Antibody Fv design against a Limnobacter YggL family protein

The binder covers a stretch of beta sheet on a YggL family protein from Limnobacter, along with the adjoining loops and part of a helix. This surface mixes glutamates with aromatic and aliphatic patches.

Target sequence: MYAPNKQRSRRLRKKLHIGEFQEMGFEFEAELEAPTELKVQESLVDAFLSEVVEPRSLTFGGWITGGFIASYGPGFVSEKDREAINEWLVRRPELKNIHVGSLVDAWYPPSRD

Starting Fv: VH: EVQLQQSGAELVKPGASVKLSCTASGFDFSDSTMHWVKQRPEKGLEWIGRIIVEHSYTKYDPKFQDKATITADTSSNTAYLQLSSLTSEDTAVYYCAGQYGPLLLYWGQGTTLTVSS VL: DIQMTQSPASLSASVGETVTITCRASGNVGVFVAWYQQKQGKSPQLLVYNVPFLVDGVPSRFSGSGSGTQYSLKINSLQPEDFGSYYCQHHLFGLYTFGGGTKLEIK

Co-folded model of the target and the binder:
């Protein structure tokens, strides 16, 4: 029916971001509680980075109102990381309606919507 | 100064594929989020999707999920939009835009794509 | 999918007049509404973000307002350089959606 999976070299797996080189992460979304100037949002991003993202060896792309979190350096993103991000976001009086997504492959996400 | 320089106009036949480019300067491309927007005169602006460059993480409007593929190459500071199975409905101007905060603040000059039999 | 219904599709006004362009969302988009201006043959430019805030350098004769599902862009004392197309836009849940646009012609 289907051909067996081919064994790929380590170099090819690294170039394609598969196997042990897979990059996993999760998205989040948040709403601003009130109209908020960009400078205030920038300060909130700085706090987000310094208080939860960087201490957990994570990286963040996007904005405080929505983005993608992945591992910085060796290691994998864990459920505890998702919980920490969620807890930090929900405690912010500046934010509401927090949604933290499931772990996904950053390079080869499943088809959706 | 932030600049987004897009590739030149394209004239292609129905059924083909095309890959449009957008080269960024004046900011850290690898830490950026890049967007693509379609404009036909009678349809206004339509958001296609975006890529969070550092993680190559994409999201698309459902209308474009099977039409468009967004990629980025950090070595050349270039984002790409590939469009497949072209039809006359794909004839449009295509813009790249750079995200600042949650906003589409920086725009390229647009690339005209004409799909003609 | 939250759609943005923009009205009017076109309008004409004289220099010095005040005009209002409206945008209705099919669901609550909160403060995540922005307004763009596009002059003939040019790329869009962001004018207003997160409802009332002006981008630096945008004249104070522009103002945004609204909440929930109803949003407006008001342009006081129209100037010749204000003609062009205007688009509302939301970005809720990581999806960006534009309104259908309003073409503003100056008499």
């Amino acid at each position: 029916m289907y051909a067996p999976n081919k064994q790929r070299s380590r170099r090819l797996r690294k170039k394609l971001h598969i196997g042990e080189f897979q990059e996993m992460g999760f998205e989040f979304e948040a709403e601003l509680e009130a109209p908020t100037e960009l400078k205030v949002q920038e300060s909130l991003v700085d706090a987000f980075l310094s208080e939860v993202v960087e201490p957990r060896s994570l990286t963040f792309g996007g904005w405080i109102t929505g983005g993608f979190i992945a591992s910085y350096g060796p290691g994998f993103v864990s459920e505890k990381d998702r919980e920490a991000i969620n807890e930090w976001l929900v405690r912010r009086p500046e934010l509401k309606n927090i949604h933290v997504g499931s772990l996904v492959d950053a390079w080869y996400p499943p088809s959706r919507d | 100064e932030v600049q987004l320089q897009q590739s030149g106009a394209e004239l292609v036949k129905p059924g083909a594929s095309v890959k449009l480019s957008c080269t960024a300067s004046g900011f850290d491309f690898s830490d950026s989020t890049m967007h693509w927007v379609k404009q036909r005169p009678e349809k206004g602006l339509e958001w296609i999707g975006r890529i969070i460059v550092e993680h190559s993480y994409t999201k698309y409007d459902p209308k474009f999920q099977d039409k468009a593929t967004i990629t980025a190459d950090t070595s050349s500071n270039t984002a790409y939009l590939q469009l497949s199975s072209l039809t006359s409905e794909d004839t449009a101007v295509y813009y790249c835009a750079g995200q600042y905060g949650p906003l589409l603040l920086y725009w390229g000059q647009g690339t005209t794509l004409t799909v003609s039999s | 999918d939250i759609q943005m219904t923009q009205s009017p599709a076109s309008l004409s006004a004289s220099v010095g007049e005040t005009v209002t362009i409206t945008c209705r969302a099919s669901g609550n988009v909160g403060v995540f509404v922005a307004w763009y201006q596009q002059k003939q043959g040019k790329s869009p430019q962001l004018l207003v973000y997160n409802v009332p805030f002006l981008v630096d350098g945008v004249p104070s004769r522009f103002s945004g307002s609204g909440s929930g599902t109803q949003y407006s862009l008001k342009i006081n004392s129209l100037q010749p350089e204000d003609f062009g197309s205007y688009y509302c836009q939301h970005h809720l849940f990581g999806l960006y959606t534009f309104g259908g646009g309003t073409k503003l012609e100056i008499k």

Binder residues are marked VH or VL and numbered sequentially along each chain. All structures and effects here are computational predictions, judged at the interface and not measured.

The first variant makes VH K59R and VH G101S in the starting design, and the predicted effect is strongly negative. VH K59 forms salt bridges with target E27 and E29, while VH G101 only grazes target L38 and W63. The variant cannot be placed reliably on the target, even though arginine keeps the charge, and neither mutation can be singled out.

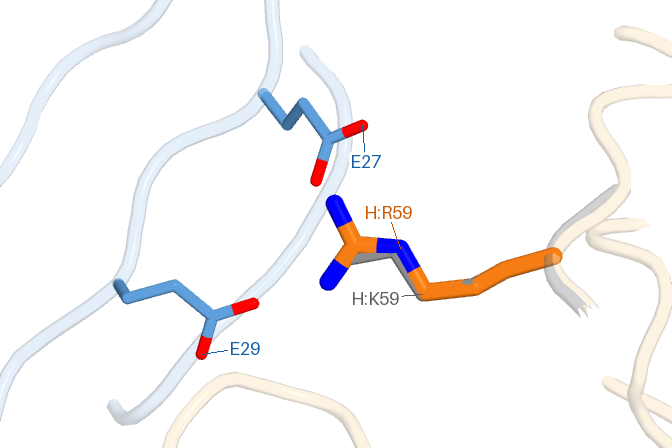
VH K59R is overlaid on the earlier pose near target E27 and E29, with the old side chain gray, the new one orange and target residues blue. These views use one predicted model apiece and draw its polar contacts as dashes; the discussion ignores those that don't recur across predictions.

VL F53Y with VL F93Q has a negative predicted effect. VL F53 lies against target P35, T36 and E37, and VL F93 brushes target E29 and E31. Both replacements add polarity, but no dependable model of the complex emerges to show what they do.

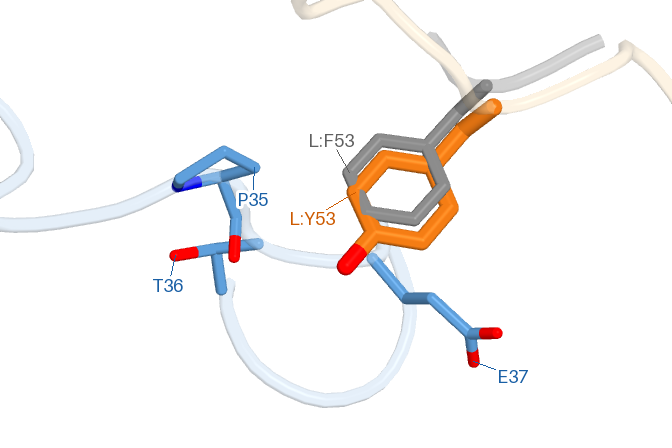
VL F53Y is shown beside target P35, T36 and E37.

For VH H55F with VH P102N, the predicted effect is strongly negative. VH H55 hydrogen-bonds to target T59 and rests on F68 and A70, while VH P102 sits against target W63. Proline suits an aromatic face, so asparagine may be a poor substitute, though the variant's binding mode is uncertain.

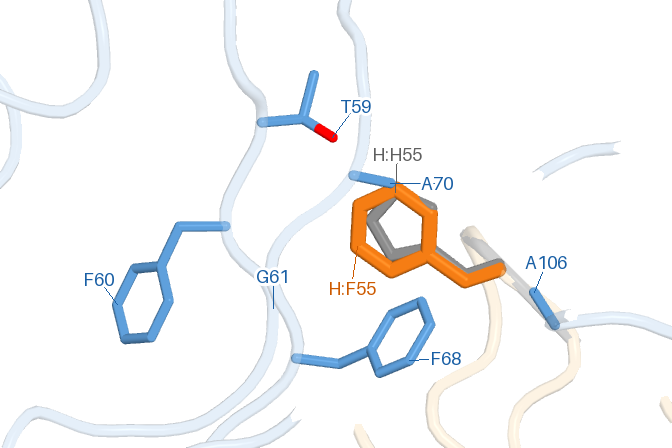
VH H55F is overlaid on the earlier pose near target T59, F68 and A70.

Pairing VH L103I with VL F53T gives a large negative predicted effect. VH L103 contacts target L38, next to the loop that VL F53 covers. Beta-branched side chains may fit this surface less well, but there is no trustworthy pose to confirm it.

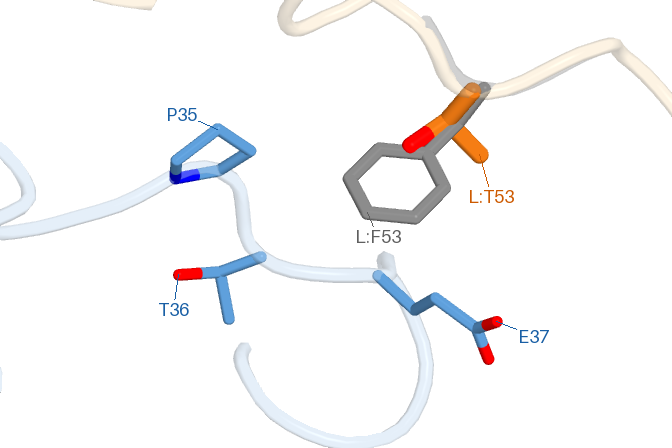
VL F53T is overlaid on the earlier pose near target P35, T36 and E37.

VH Y57D and VL P52T together are strongly negative in prediction. VH Y57 hydrogen-bonds to target E27 and lies against F68, and VL P52 meets target P35. The new arrangement is unresolved, but aspartate would remove a ring and bring like charge toward the target's E27.

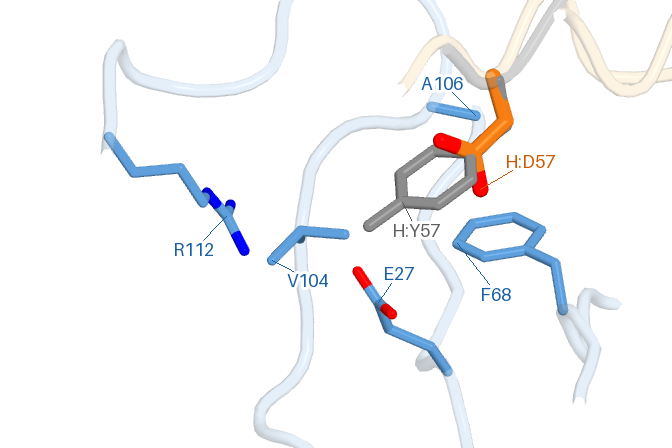
VH Y57D is overlaid on the earlier pose near target E27 and F68.

Combining VH H55F with VL F93S has a positive predicted effect, and both mutations enter the running best. VH F55 gives up the histidine's hydrogen bond but fits against target T59, F60, F68 and A70, a largely nonpolar patch suited to a phenyl ring. VH E54 now hydrogen-bonds to target T59, and VH Y57 reaches target P109. VL S93 scarcely meets target E29, to which VL G94 loses its backbone hydrogen bond. Either mutation could supply the gain, but the result casts suspicion on VH P102N in the earlier pairing.

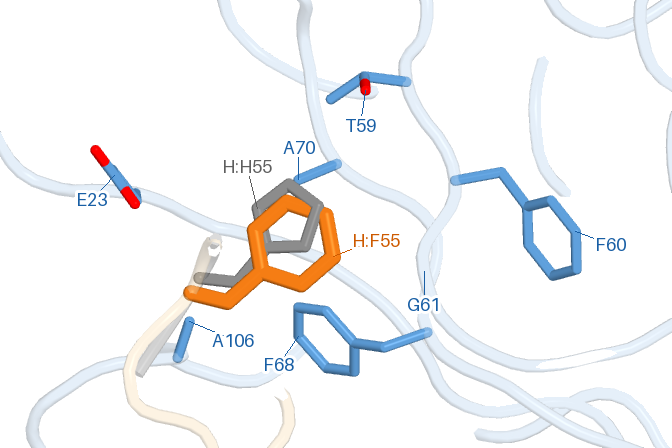
VH H55F is shown among target T59, F60, F68 and A70.

On this new background, VH F55M with VL V31F has a strongly negative predicted effect. Methionine removes the ring from the patch around target F68, and phenylalanine may be too bulky where VL V31 meets target L32, A34 and P35. Without a reliable pose, both explanations are tentative.

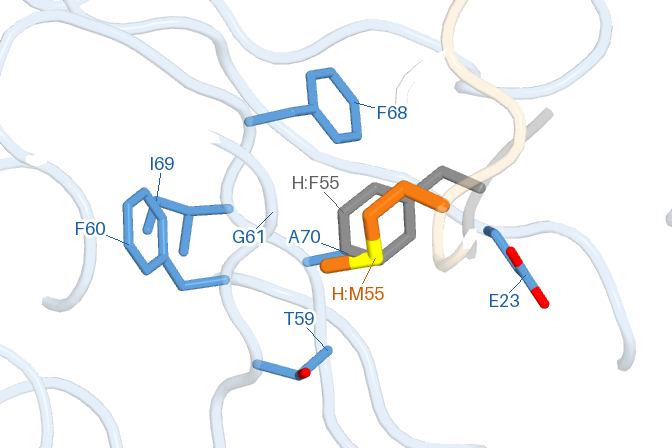
VH F55M is overlaid on the earlier pose near target T59, F60, F68 and A70.

The predicted effect of VH S56G with VL F32Q is strongly positive, and this variant becomes the running best. VL F32 lies against target E31, L32 and T65; glutamine keeps the E31 contact and hydrogen-bonds to the backbone of target L32. VH G56 largely gives up the serine's contact with target W107, while VH I52 gains one with target G67. Satisfying a backbone polar group may help, as may letting CDR-H2 settle around a glycine, but their shares cannot be separated.

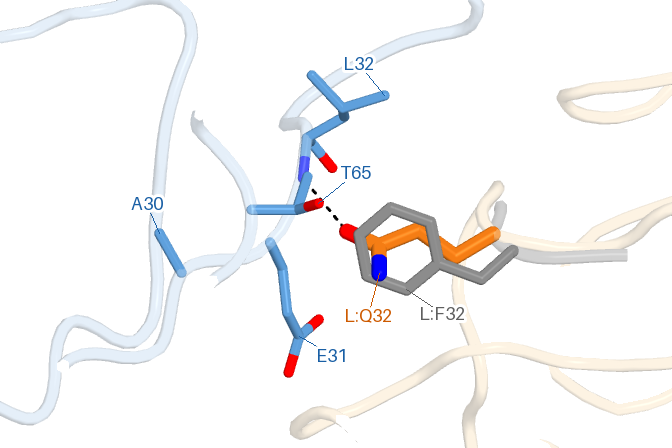
VL F32Q is shown beside target E31, L32 and T65.

With VH F55I and VL Y49S, the prediction is strongly negative. Isoleucine no longer reaches target F60. The framework residue VL Y49 covers target E37 and L38 and hydrogen-bonds to the latter's backbone, whereas serine makes no lasting contact. The pose shifts, separating VH I52 from target G67, VH K59 from target E29 and VL V31 from target A34. One or both rings probably help hold the Fv in position.

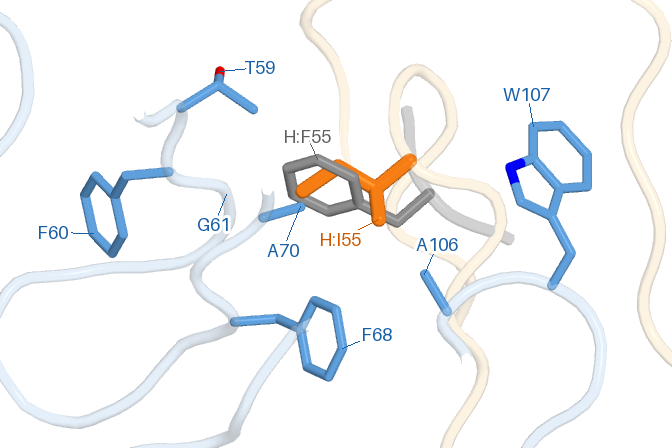
VH F55I is shown among target T59, F60, F68 and A70.

VH P102Y plus VL N50Y produces a large negative predicted effect. The original residues contact target W63 and hydrogen-bond to target Q41, respectively. Tyrosine may crowd either site, although the variant's placement is too uncertain to tell.

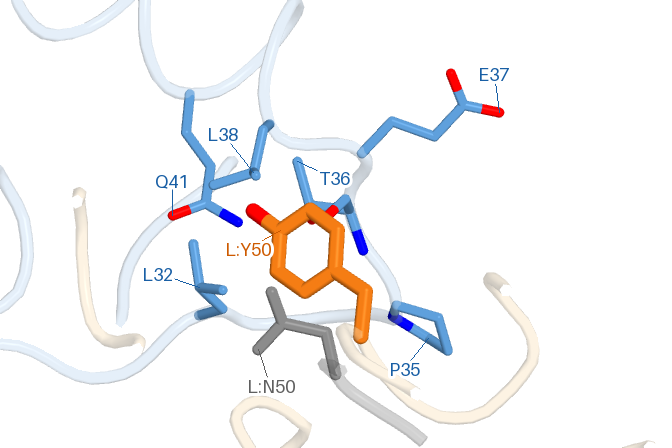
VL N50Y is overlaid on the earlier pose near target L38 and Q41.

For VL V31T with VL S93P, the predicted effect is negative. Proline adds packing against target E29, A30 and E31, but threonine loses target L32, and neighbouring VL Q32 loses both its contact with target E31 and its hydrogen bond. The disturbance in CDR-L1 appears to outweigh the added packing.

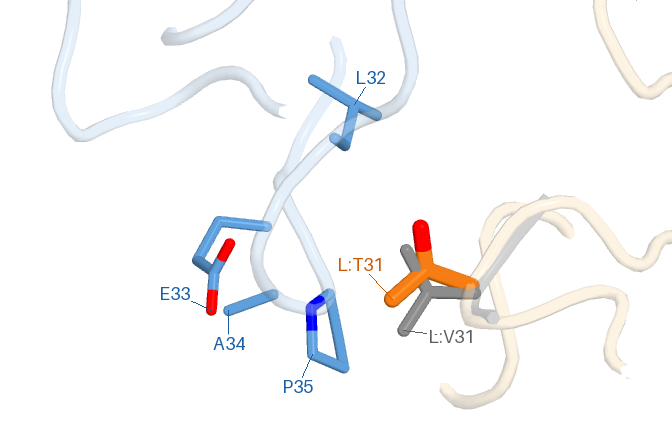
VL V31T is shown beside target L32, A34 and P35.

Introducing VL L92F and VL S93F has a strongly negative predicted effect. VL F92 contacts target E31 as leucine does, and VL F93 rests against target E29. These contacts do not explain the drop.

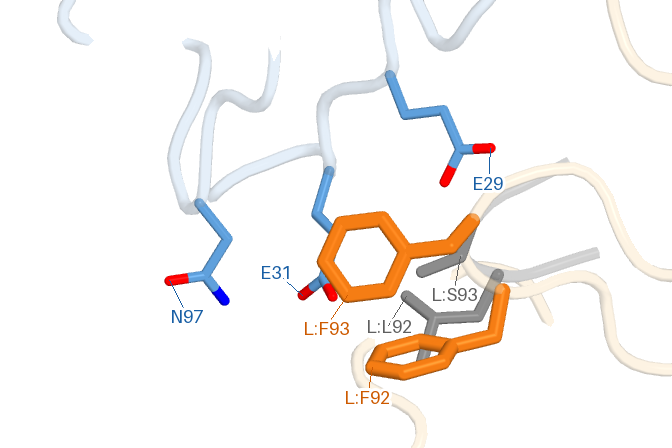
VL L92F and VL S93F are shown near target E29 and E31.

VH T58Y with VL F53R comes out negative in prediction. VH T58 only skims target R112, while tyrosine lies against target P109. VL R53 trades some of the ring's packing for a salt bridge with target E37 and a hydrogen bond to the backbone of target P35. Meanwhile VL N50 switches its hydrogen bond from target Q41 to the backbone of target T36. The new polar contacts may not repay what is displaced.

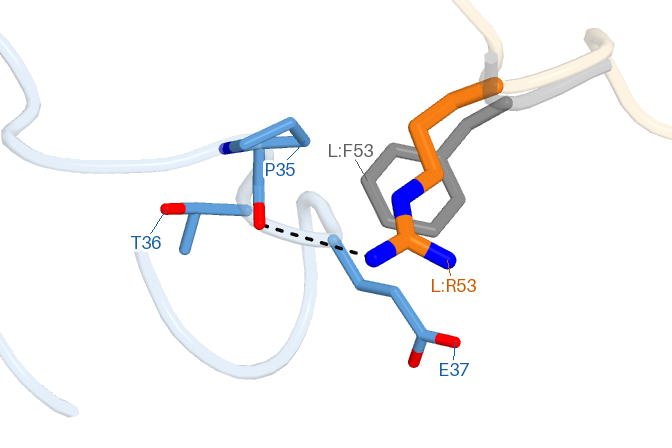
VL F53R is shown beside target P35, T36 and E37.

The predicted effect of VH T33D with VH L103F is roughly neutral, and neither is carried forward. VH position 33 stays at the fringe of target G62, and VH F103 makes less contact with target L38 than leucine does. Close packing from this position may therefore be dispensable.

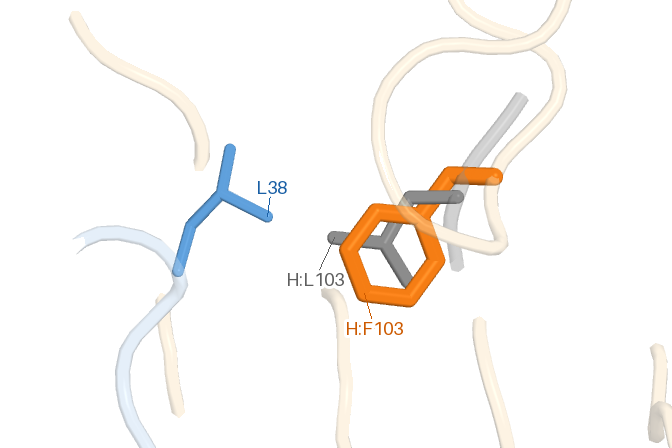
VH L103F is shown next to target L38.

Together, VH P102N and VL Q32P have a strongly negative predicted effect. Asparagine exchanges packing against target W63 for a hydrogen bond to target T65. VL P32, unable to donate a hydrogen bond, loses the glutamine's hold on target E31 and L32. VH E54 also loses its bond to target T59, and VL N50 again moves from target Q41 to the T36 backbone. The new bonds seem too little to offset these losses.

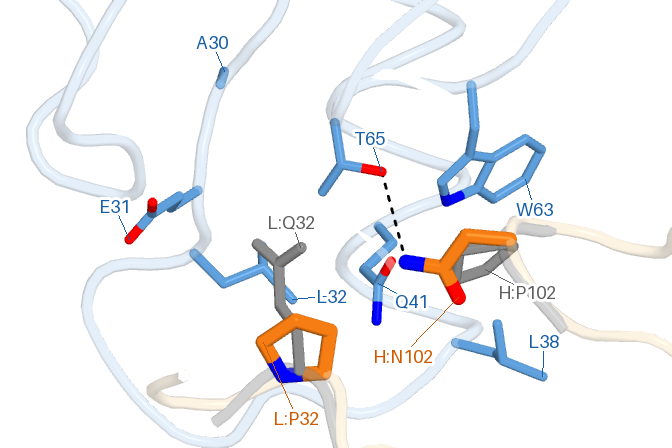
VH P102N and VL Q32P are shown with target E31, L32, W63 and T65.

For VH F55H with VH P102I, the predicted effect is large and negative. Histidine returns a more polar ring to the patch around target F68, and isoleucine replaces the proline against target W63. No convincing pose results, so it is only an inference that proline's shape matters beyond its nonpolar character.

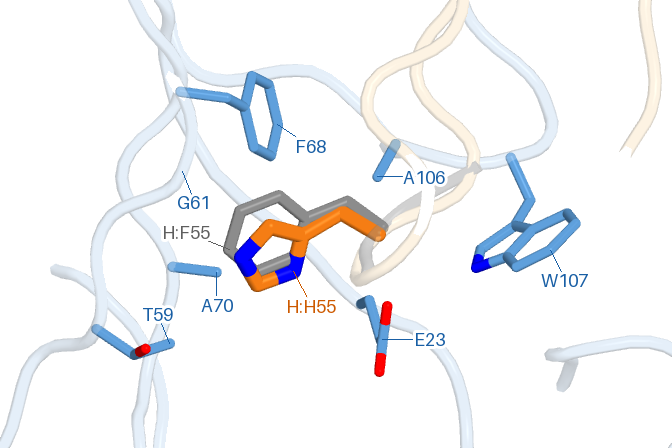
VH F55H is overlaid on the earlier pose near target T59, F68 and A70.

The best design overall carries VH H55F, VH S56G, VL F32Q and VL F93S. Their combined predicted effect relative to the start is strongly positive, and the interface is modelled with confidence.

Final Fv: VH: EVQLQQSGAELVKPGASVKLSCTASGFDFSDSTMHWVKQRPEKGLEWIGRIIVEFGYTKYDPKFQDKATITADTSSNTAYLQLSSLTSEDTAVYYCAGQYGPLLLYWGQGTTLTVSS VL: DIQMTQSPASLSASVGETVTITCRASGNVGVQVAWYQQKQGKSPQLLVYNVPFLVDGVPSRFSGSGSGTQYSLKINSLQPEDFGSYYCQHHLSGLYTFGGGTKLEIK

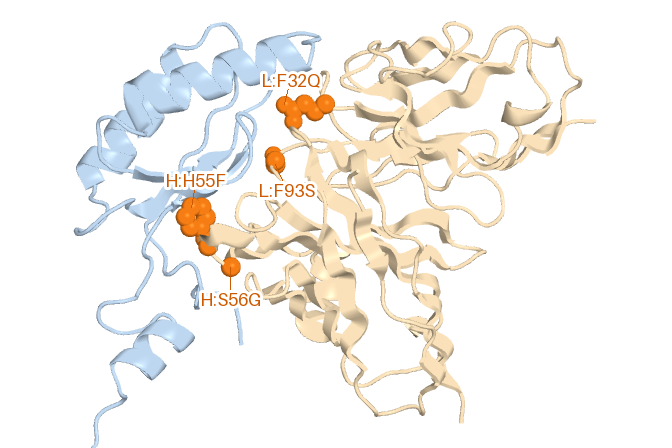
The whole final complex is shown with the target pale blue, the binder pale orange and the side chains that differ from the start as orange spheres.

On the target's sheet, the predictions favor phenylalanine at VH 55 over target F60, F68 and A70, with glycine beside it at VH 56. Polar partners surround this patch: VH E54 for target T59, VH Y57 for target E27, and VH K59 for target E27 and E29. Along the target's loop and helix, they favor glutamine at VL 32 for the backbone of target L32, compact VL V31 and aromatic VL F53 around target P35, VL Y49 and VH Y100 against target L38, and VL N50 bonded to target Q41. They also favor keeping proline at VH 102 against target W63 and a small serine at VL 93.

The predictions disfavor aspartate near target E27, paired aromatics at VL 92 and 93, extra bulk at VL 31 or 50, and removing the rings at VH 55, VH 102, VL 49 or VL 53, even in exchange for new polar contacts. Every variant changes two residues, so each single-position preference remains an inference.